Designing a minibinder against an IrrE N-terminal-like domain

This site asks a binder to satisfy two kinds of chemistry at once. An exposed strand edge needs backbone hydrogen-bond partners, while the aromatic and aliphatic side chains beside it offer greasy surface to bury, interspersed with polar groups that are costly to strip of water. The target is an IrrE N-terminal-like domain-containing protein, and the binder has 64 residues. None of these binders has been made or assayed, so every structure and binding effect is a prediction.

Target sequence: MPMKLDQLCKEFGVELCLFDASDWHSSGFYNPITKVLGVDVNLSEQEQKQVALHELQHKNHFPYQYQLFRERCELDANRNMIHHLLKEELEIAEDHTQFNYLVFMEKYKLKTIADEAMIKEEYLNLVG

Starting binder: NEVVIIRAKNLVEAVVKAIKRKFGIDAELLRKNDDGTYIVRINGKEHEVSPDNVEELFFEELLQ

Co-folded model of the target and the binder:
Amino acid sequence: MPMKLDQLCKEFGVELCLFDASDWHSSGFYNPITKVLGVDVNLSEQEQKQVALHELQHKNHFPYQYQLFRERCELDANRNMIHHLLKEELEIAEDHTQFNYLVFMEKYKLKTIADEAMIKEEYLNLVG
Amino acid sequence: NEVVIIRAKNLVEAVVKAIKRKFGIDAELLRKNDDGTYIVRINGKEHEVSPDNVEELFFEELLQ
Repeated sequence: MPMKLDQLCKEFGVELCLFDASDWHSSGFYNPITKVLGVDVNLSEQEQKQVALHELQHKNHFPYQYQLFRERCELDANRNMIHHLLKEELEIAEDHTQFNYLVFMEKYKLKTIADEAMIKEEYLNLVG
Repeated sequence: NEVVIIRAKNLVEAVVKAIKRKFGIDAELLRKNDDGTYIVRINGKEHEVSPDNVEELFFEELLQ
């Protein structure tokens, strides 16, 4: 069953903050000291879930890792988000061989070459 | 009740509210400046911050 945002917060033991992110370059944050997950209030429910999945992966990134390897940590967070969404799609799929990554990308508004590569890699990891 | 929703008008207010809620410290967003920075008061001291560095300020105040 696809998880909703409040269920994700309960599972990860975090408190949810909804804020207007219009004056900032990101759509969310996770603060490990306060254990608050912040998500842009202006996003759709599905977009908020995607932001949450991305930001919550930073629980596994210590501050020194993030400062030294920010790009890798951000790619890891994006991969985790893709992994969870893809796992949910495959759980409801009748036939995995009919998976279409272009349809998946359109549905979740994933647009980059890096996103495409991650989707293909994670699909193989899940069905493989 | 396991998930508590904090609502804020911007990132700086969100961070201030989260810190105040979690640690009970005296923190308040006072105003937004025309250049996109903000004035926050933490434990009686005013600080000028931006969305990009507001969490660093709390790190300094909380770990002293």

Initially, binder Val4, Ile6 and Ala8 make backbone hydrogen bonds along the target stretch from Leu16 to Asp20. The binder's first helix covers target Phe19, Trp24, Phe29, Ile33, Thr34 and Val36, and its second helix reaches target Asn31 and Ile33. Each substitution below is in the binder, and each variant is compared with the template, meaning the best design up to that point.

With E55F, in the second helix, computed binding goes up. The glutamate hydrogen-bonded to target Asn31, whereas the phenylalanine rests against that residue and also reaches target Trp24 and Phe29. Covering those rings with a nonpolar side chain is probably worth more than the lost hydrogen bond. This variant becomes the template.

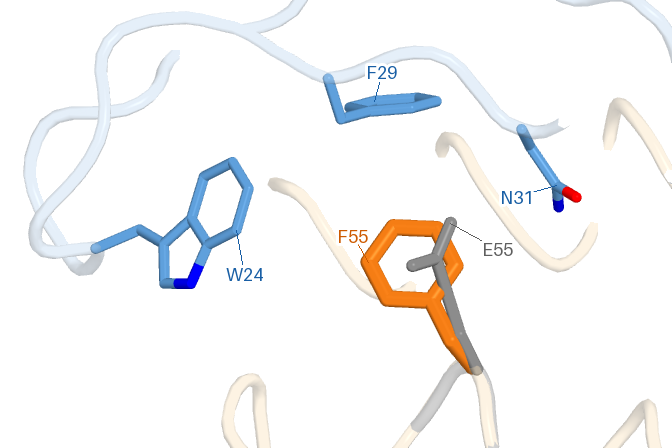
E55F with target Trp24, Phe29 and Asn31; in the close-ups, the old side chain is gray, the new one orange and the target's residues blue. Dashes in these pictures mark polar contacts in a single prediction; the description keeps to bonds found in a majority of the models.

N1S leaves the ranking essentially unchanged. Either small polar residue at the binder's N-terminus only grazes target Lys10, so there seems little to gain or lose. The template keeps Asn1.

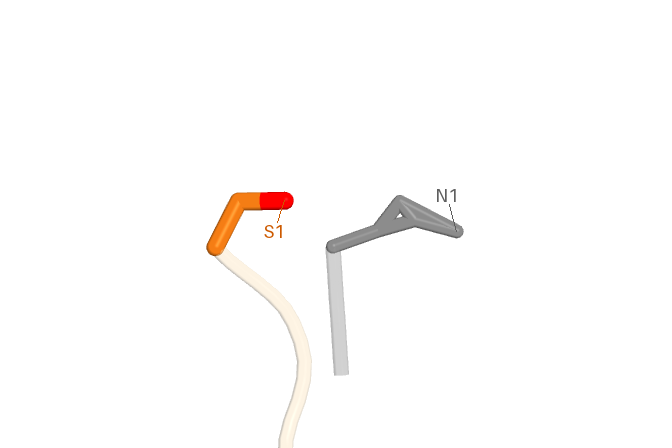
N1S, with no target residue near enough to draw.

When N10Y and F23H are made together, the modelled interface deteriorates sharply. Loop residue Asn10 brushed target Phe19 and Asp20, and Phe23 in the first helix lay against target Ile33. Neither replacement holds a contact, and binder Ala18 and Ile19 also come away from target Thr34. The more polar histidine may loosen this hydrophobic end of the helix, but its effect cannot be separated from the tyrosine's. Both are discarded.

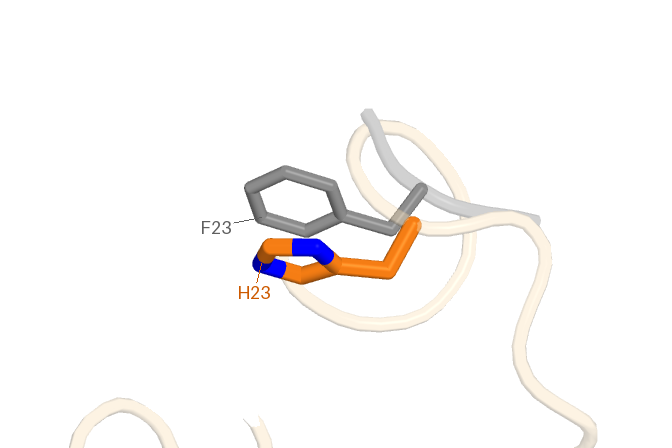
F23H, with the old binder laid onto the new pose and no target residue near enough to draw.

L62I, late in the second helix, makes no appreciable difference to computed binding. Both isomers just skim target Ile33, which fits a peripheral role. A salt bridge from binder Lys32 to target Asp23 disappears without evident cost, and Leu62 stays.

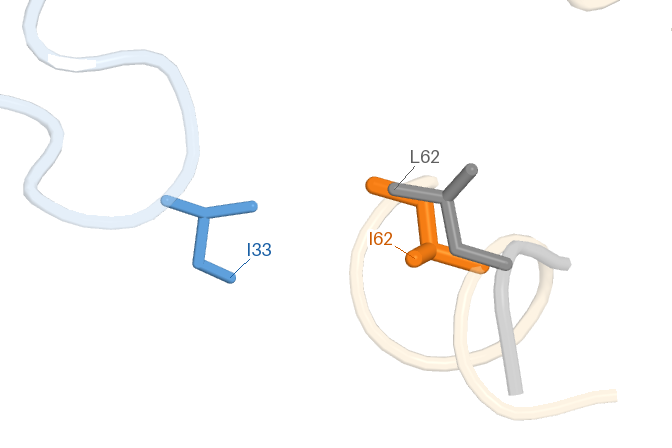
L62I beside target Ile33.

The loop substitutions V3T and P51I rank about level with the template. Val3 nestled against target Asp6, Cys9 and Lys10, while the more polar threonine keeps only a light touch on Lys10. Ile51 takes over the proline's contact with target Trp24. New contacts elsewhere, including binder Ile5 with target Leu16, may offset the losses. Neither substitution is kept.

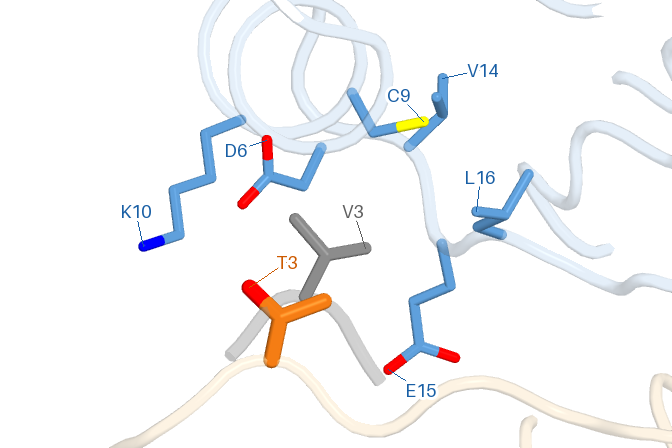
V3T with target Asp6, Cys9, Lys10, Val14, Glu15 and Leu16.

Combining F55Y with L62V sends computed binding down. Tyr55 hydrogen-bonds to target Asn31 but gives up the phenylalanine's contacts with Trp24 and Phe29. The shorter Val62 falls away from target Ile33, which binder Leu63 now meets. The hydroxyl plausibly draws the ring off the aromatic patch, although L62V may share the cost. The template stands.

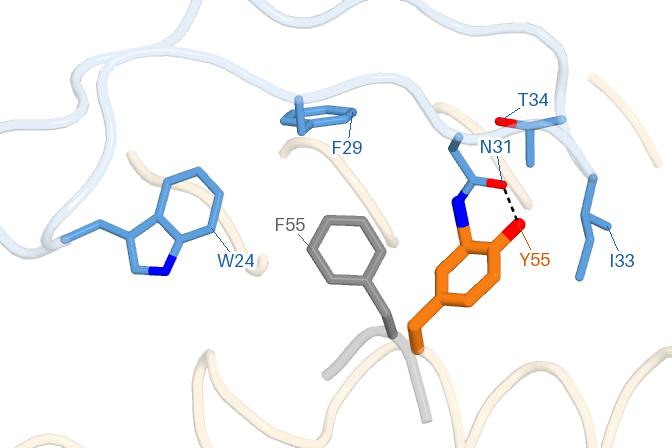
F55Y with target Trp24, Phe29, Asn31, Ile33 and Thr34.

The variant carrying N1L and F55M ranks lower. Leu1 loses the marginal contact with target Lys10, and Met55 retains target Phe29 and Asn31 but misses Trp24. A flexible thioether may cover this patch less fully than a flat ring, though the pairing leaves that unproven. Asn1 and Phe55 remain.

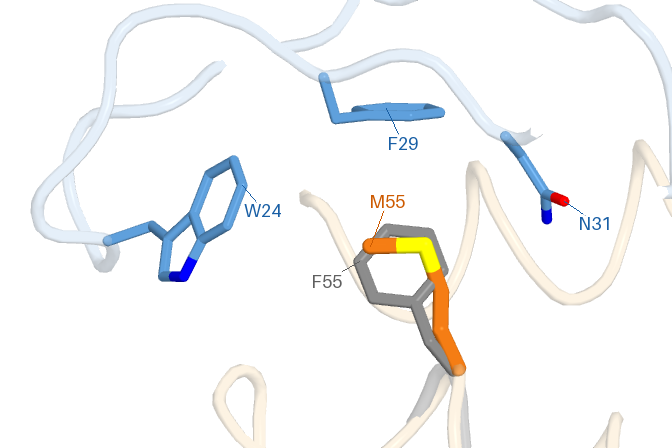
F55M with target Trp24, Phe29 and Asn31.

With K9M and N10Y, in the loop before the first helix, the modelled interface deteriorates. Met9 grazes target Asp20 as the lysine did, and Tyr10 only brushes target Phe19, Asp20 and Asp23. Binder Ala14 and Ala18 lose their contacts with target Phe29 and Thr34, respectively, and the Lys32 salt bridge goes. Removing a positive charge beside target aspartates could hurt, as could the bulky tyrosine, which has now appeared in two poorer variants. Neither is carried forward.

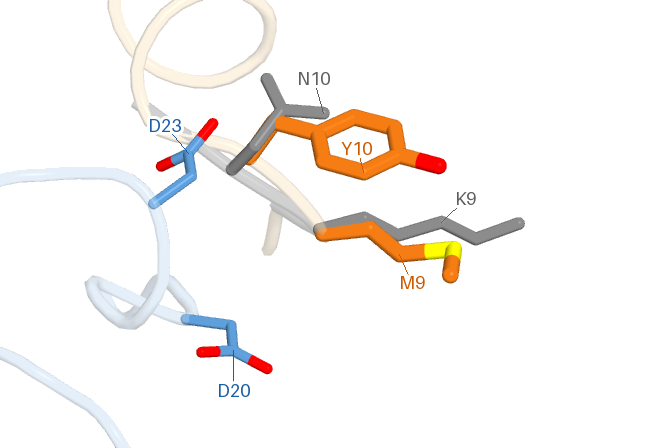
N10Y and K9M with target Asp20 and Asp23.

R7Y, in the first strand, holds computed binding about steady. The tyrosine lies more fully against target Leu18 than the arginine did, but binder Ile19 loses target Thr34. The added contact brings no clear net benefit, so Arg7 stays.

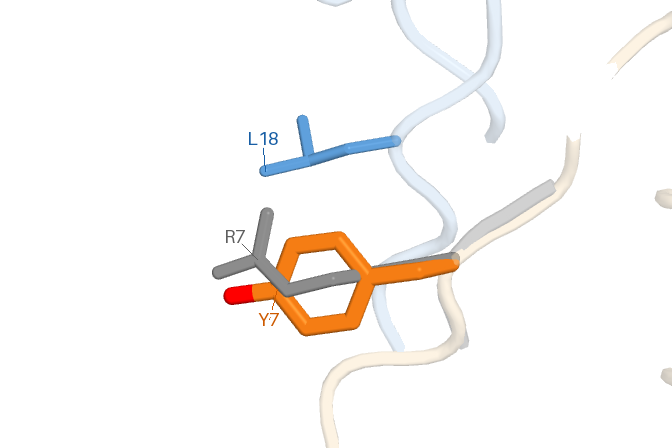
R7Y beside target Leu18.

Pairing V3A with R21M barely moves the ranking. Ala3 touches target Asp6 and Leu16, leaving Cys9 and Lys10. In the first helix, Met21 cannot maintain the arginine's salt bridge to target Glu15, but binder Lys22 steps in, which may cushion the loss. Binder Glu2 also approaches the like-charged target Asp6. The template is unchanged.

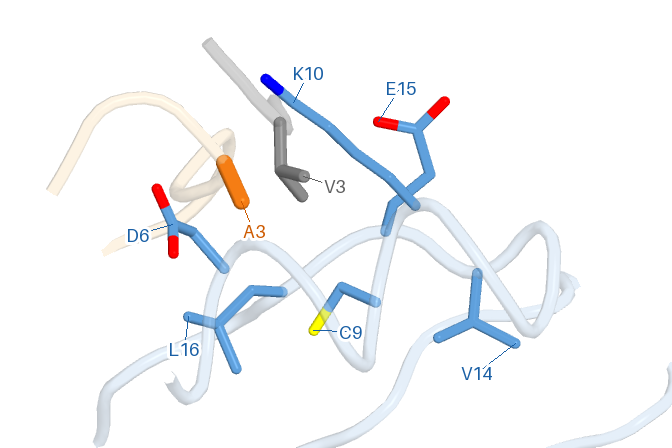
V3A with target Asp6, Cys9, Lys10, Val14, Glu15 and Leu16.

With N1S and F59E, the modelled interface improves. Ser1 still only grazes target Lys10, and Glu59 in the second helix leans on target Ile33 as the phenylalanine did, presumably through its methylene groups. Because N1S alone was neutral on this same template, F59E is the likelier source of the gain. The contacts do not explain it, and the Lys32 salt bridge is actually lost. Both substitutions enter the new template.

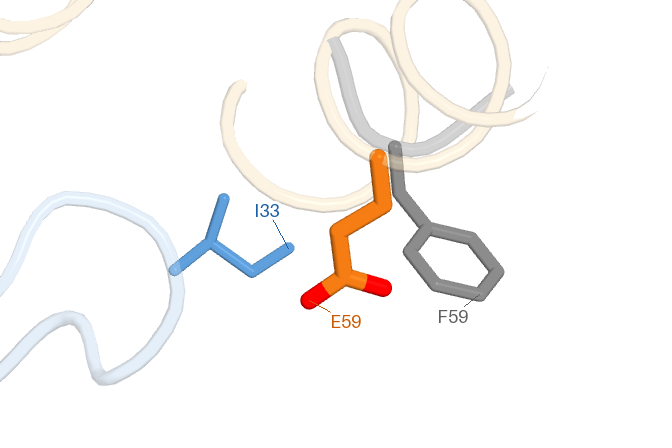
F59E beside target Ile33.

N10H with I19Q gives much the same computed binding as that template. His10 skims target Phe19, Asp20 and Asp23 like the asparagine, while polar Gln19 in the first helix trades firm contact with target Thr34 for light touches on Asn31 and Thr34. Binder Val4 loses its backbone hydrogen bond but settles against target Leu16 and Leu18, perhaps compensating. Neither is adopted.

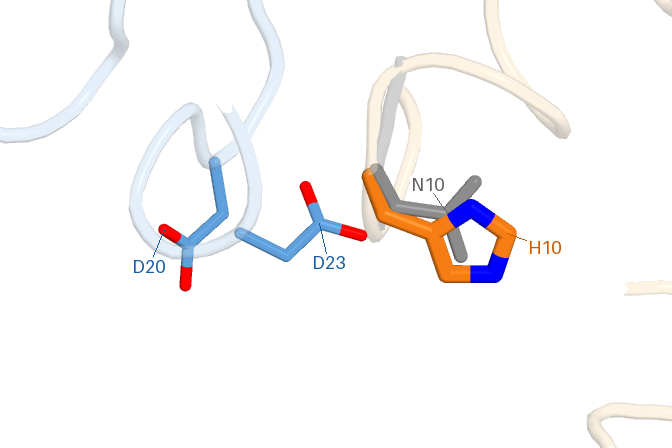
N10H with target Asp20 and Asp23.

For V3M, the ranking stays about where it was. The longer methionine keeps target Asp6 and Cys9 and exchanges Lys10 for Leu16. Binder Ile5 also gains Leu16, but Val4 loses its backbone hydrogen bond to that residue, suggesting an even trade. Val3 is retained.

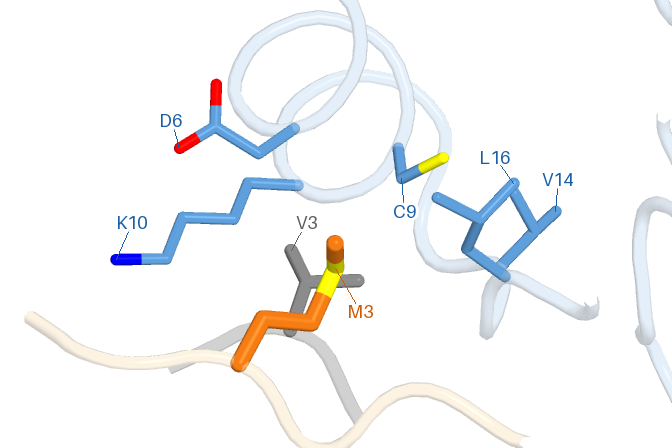
V3M with target Asp6, Cys9, Lys10, Val14 and Leu16.

R21S has no clear effect on computed binding. Serine is short and uncharged, and both the salt bridge and the side-chain contact with target Glu15 vanish. This time no replacement bridge appears, so the ion pair probably contributes little, as is common where water competes for charges. The template keeps Arg21.

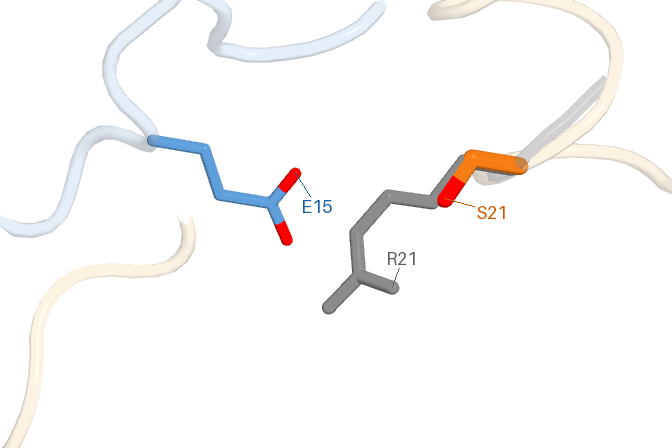
R21S with target Glu15.

The modelled interface is no better or worse with V4I. Both branched residues in this loop position touch target Glu15 and hydrogen-bond through the backbone to Leu16, so the extra carbon apparently matters little. Even a new salt bridge from binder Glu2 to target Lys10 does not lift the result, and Val4 stays.

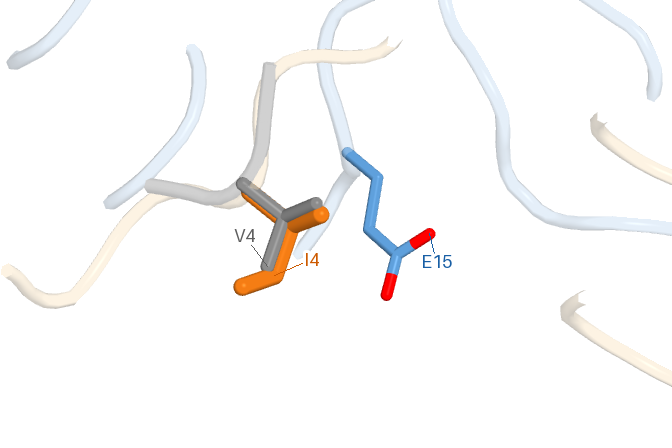
V4I beside target Glu15.

A8N, in the first strand, ranks far lower. Ala8 made backbone hydrogen bonds to target Leu18 and Asp20, but with asparagine the binder can no longer be placed reliably on the target. A larger polar side chain may crowd the strand pairing or disturb the binder's own fold; without a dependable structure, that remains a guess. Ala8 is kept.

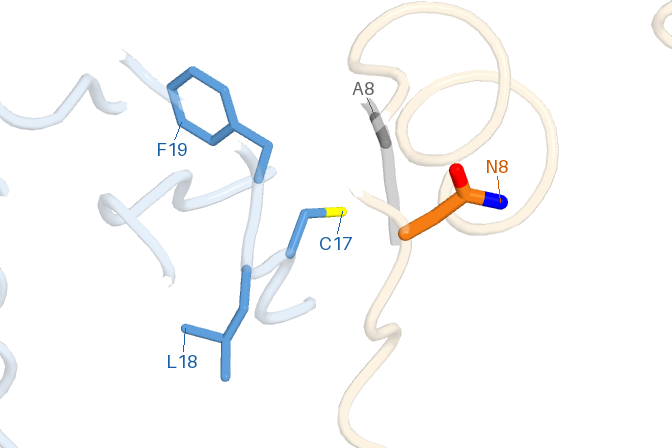
A8N with target Cys17, Leu18 and Phe19.

V3M together with S50H leaves computed binding roughly unchanged. Met3 meets target Asp6 and Leu16 in place of the valine's Asp6, Cys9 and Lys10, and Val4 again loses its backbone hydrogen bond. Loop position 50 stays clear of the target with either side chain, while nearby binder Pro51 releases target Trp24 and Asp52 hydrogen-bonds to it. These exchanges seem to cancel, and the template stands.

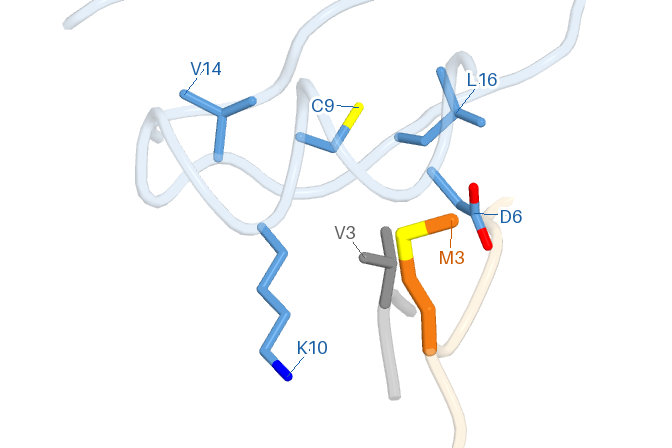
V3M with target Asp6, Cys9, Lys10, Val14 and Leu16.

The best design overall carries N1S, E55F and F59E. It ranks far higher than the starting binder, and its interface is predicted with confidence.

Final binder: SEVVIIRAKNLVEAVVKAIKRKFGIDAELLRKNDDGTYIVRINGKEHEVSPDNVFELFEEELLQ

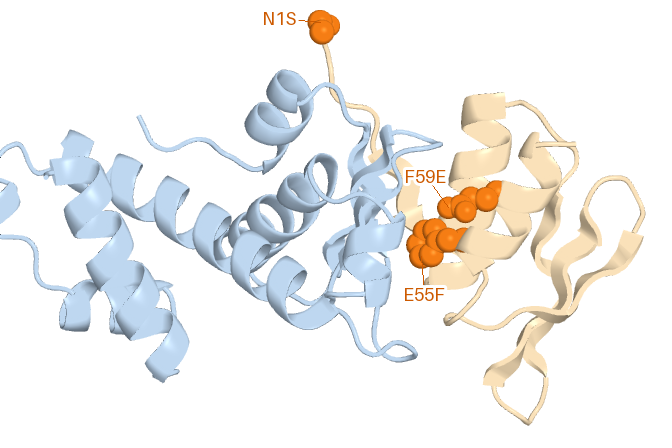
The final complex, with the target pale blue, the binder pale orange and side chains that differ from the start shown as orange spheres.

The predictions favor a binder that pairs its backbone with target Leu16, Leu18 and Asp20 through Ile6 and Ala8, with position 8 kept small. They also favor nonpolar cover for the aromatic patch, with binder Leu11 against target Phe19, Trp24 and Phe29, and phenylalanine at position 55 spanning Trp24, Phe29 and Asn31. Around target Ile33, Thr34 and Val36, the favored design retains binder Ala18 and Phe23 and takes glutamate at position 59, for reasons the contacts leave open.

Binder positions 3, 4, 7 and 21 tolerate change, and extra contacts or salt bridges around them bring no clear predicted gain. The clearest thing to avoid is asparagine at position 8. Histidine at 23, tyrosine at 10, methionine at 9, and tyrosine or methionine at 55 are also disfavored, though less certainly, because each appeared only alongside another substitution.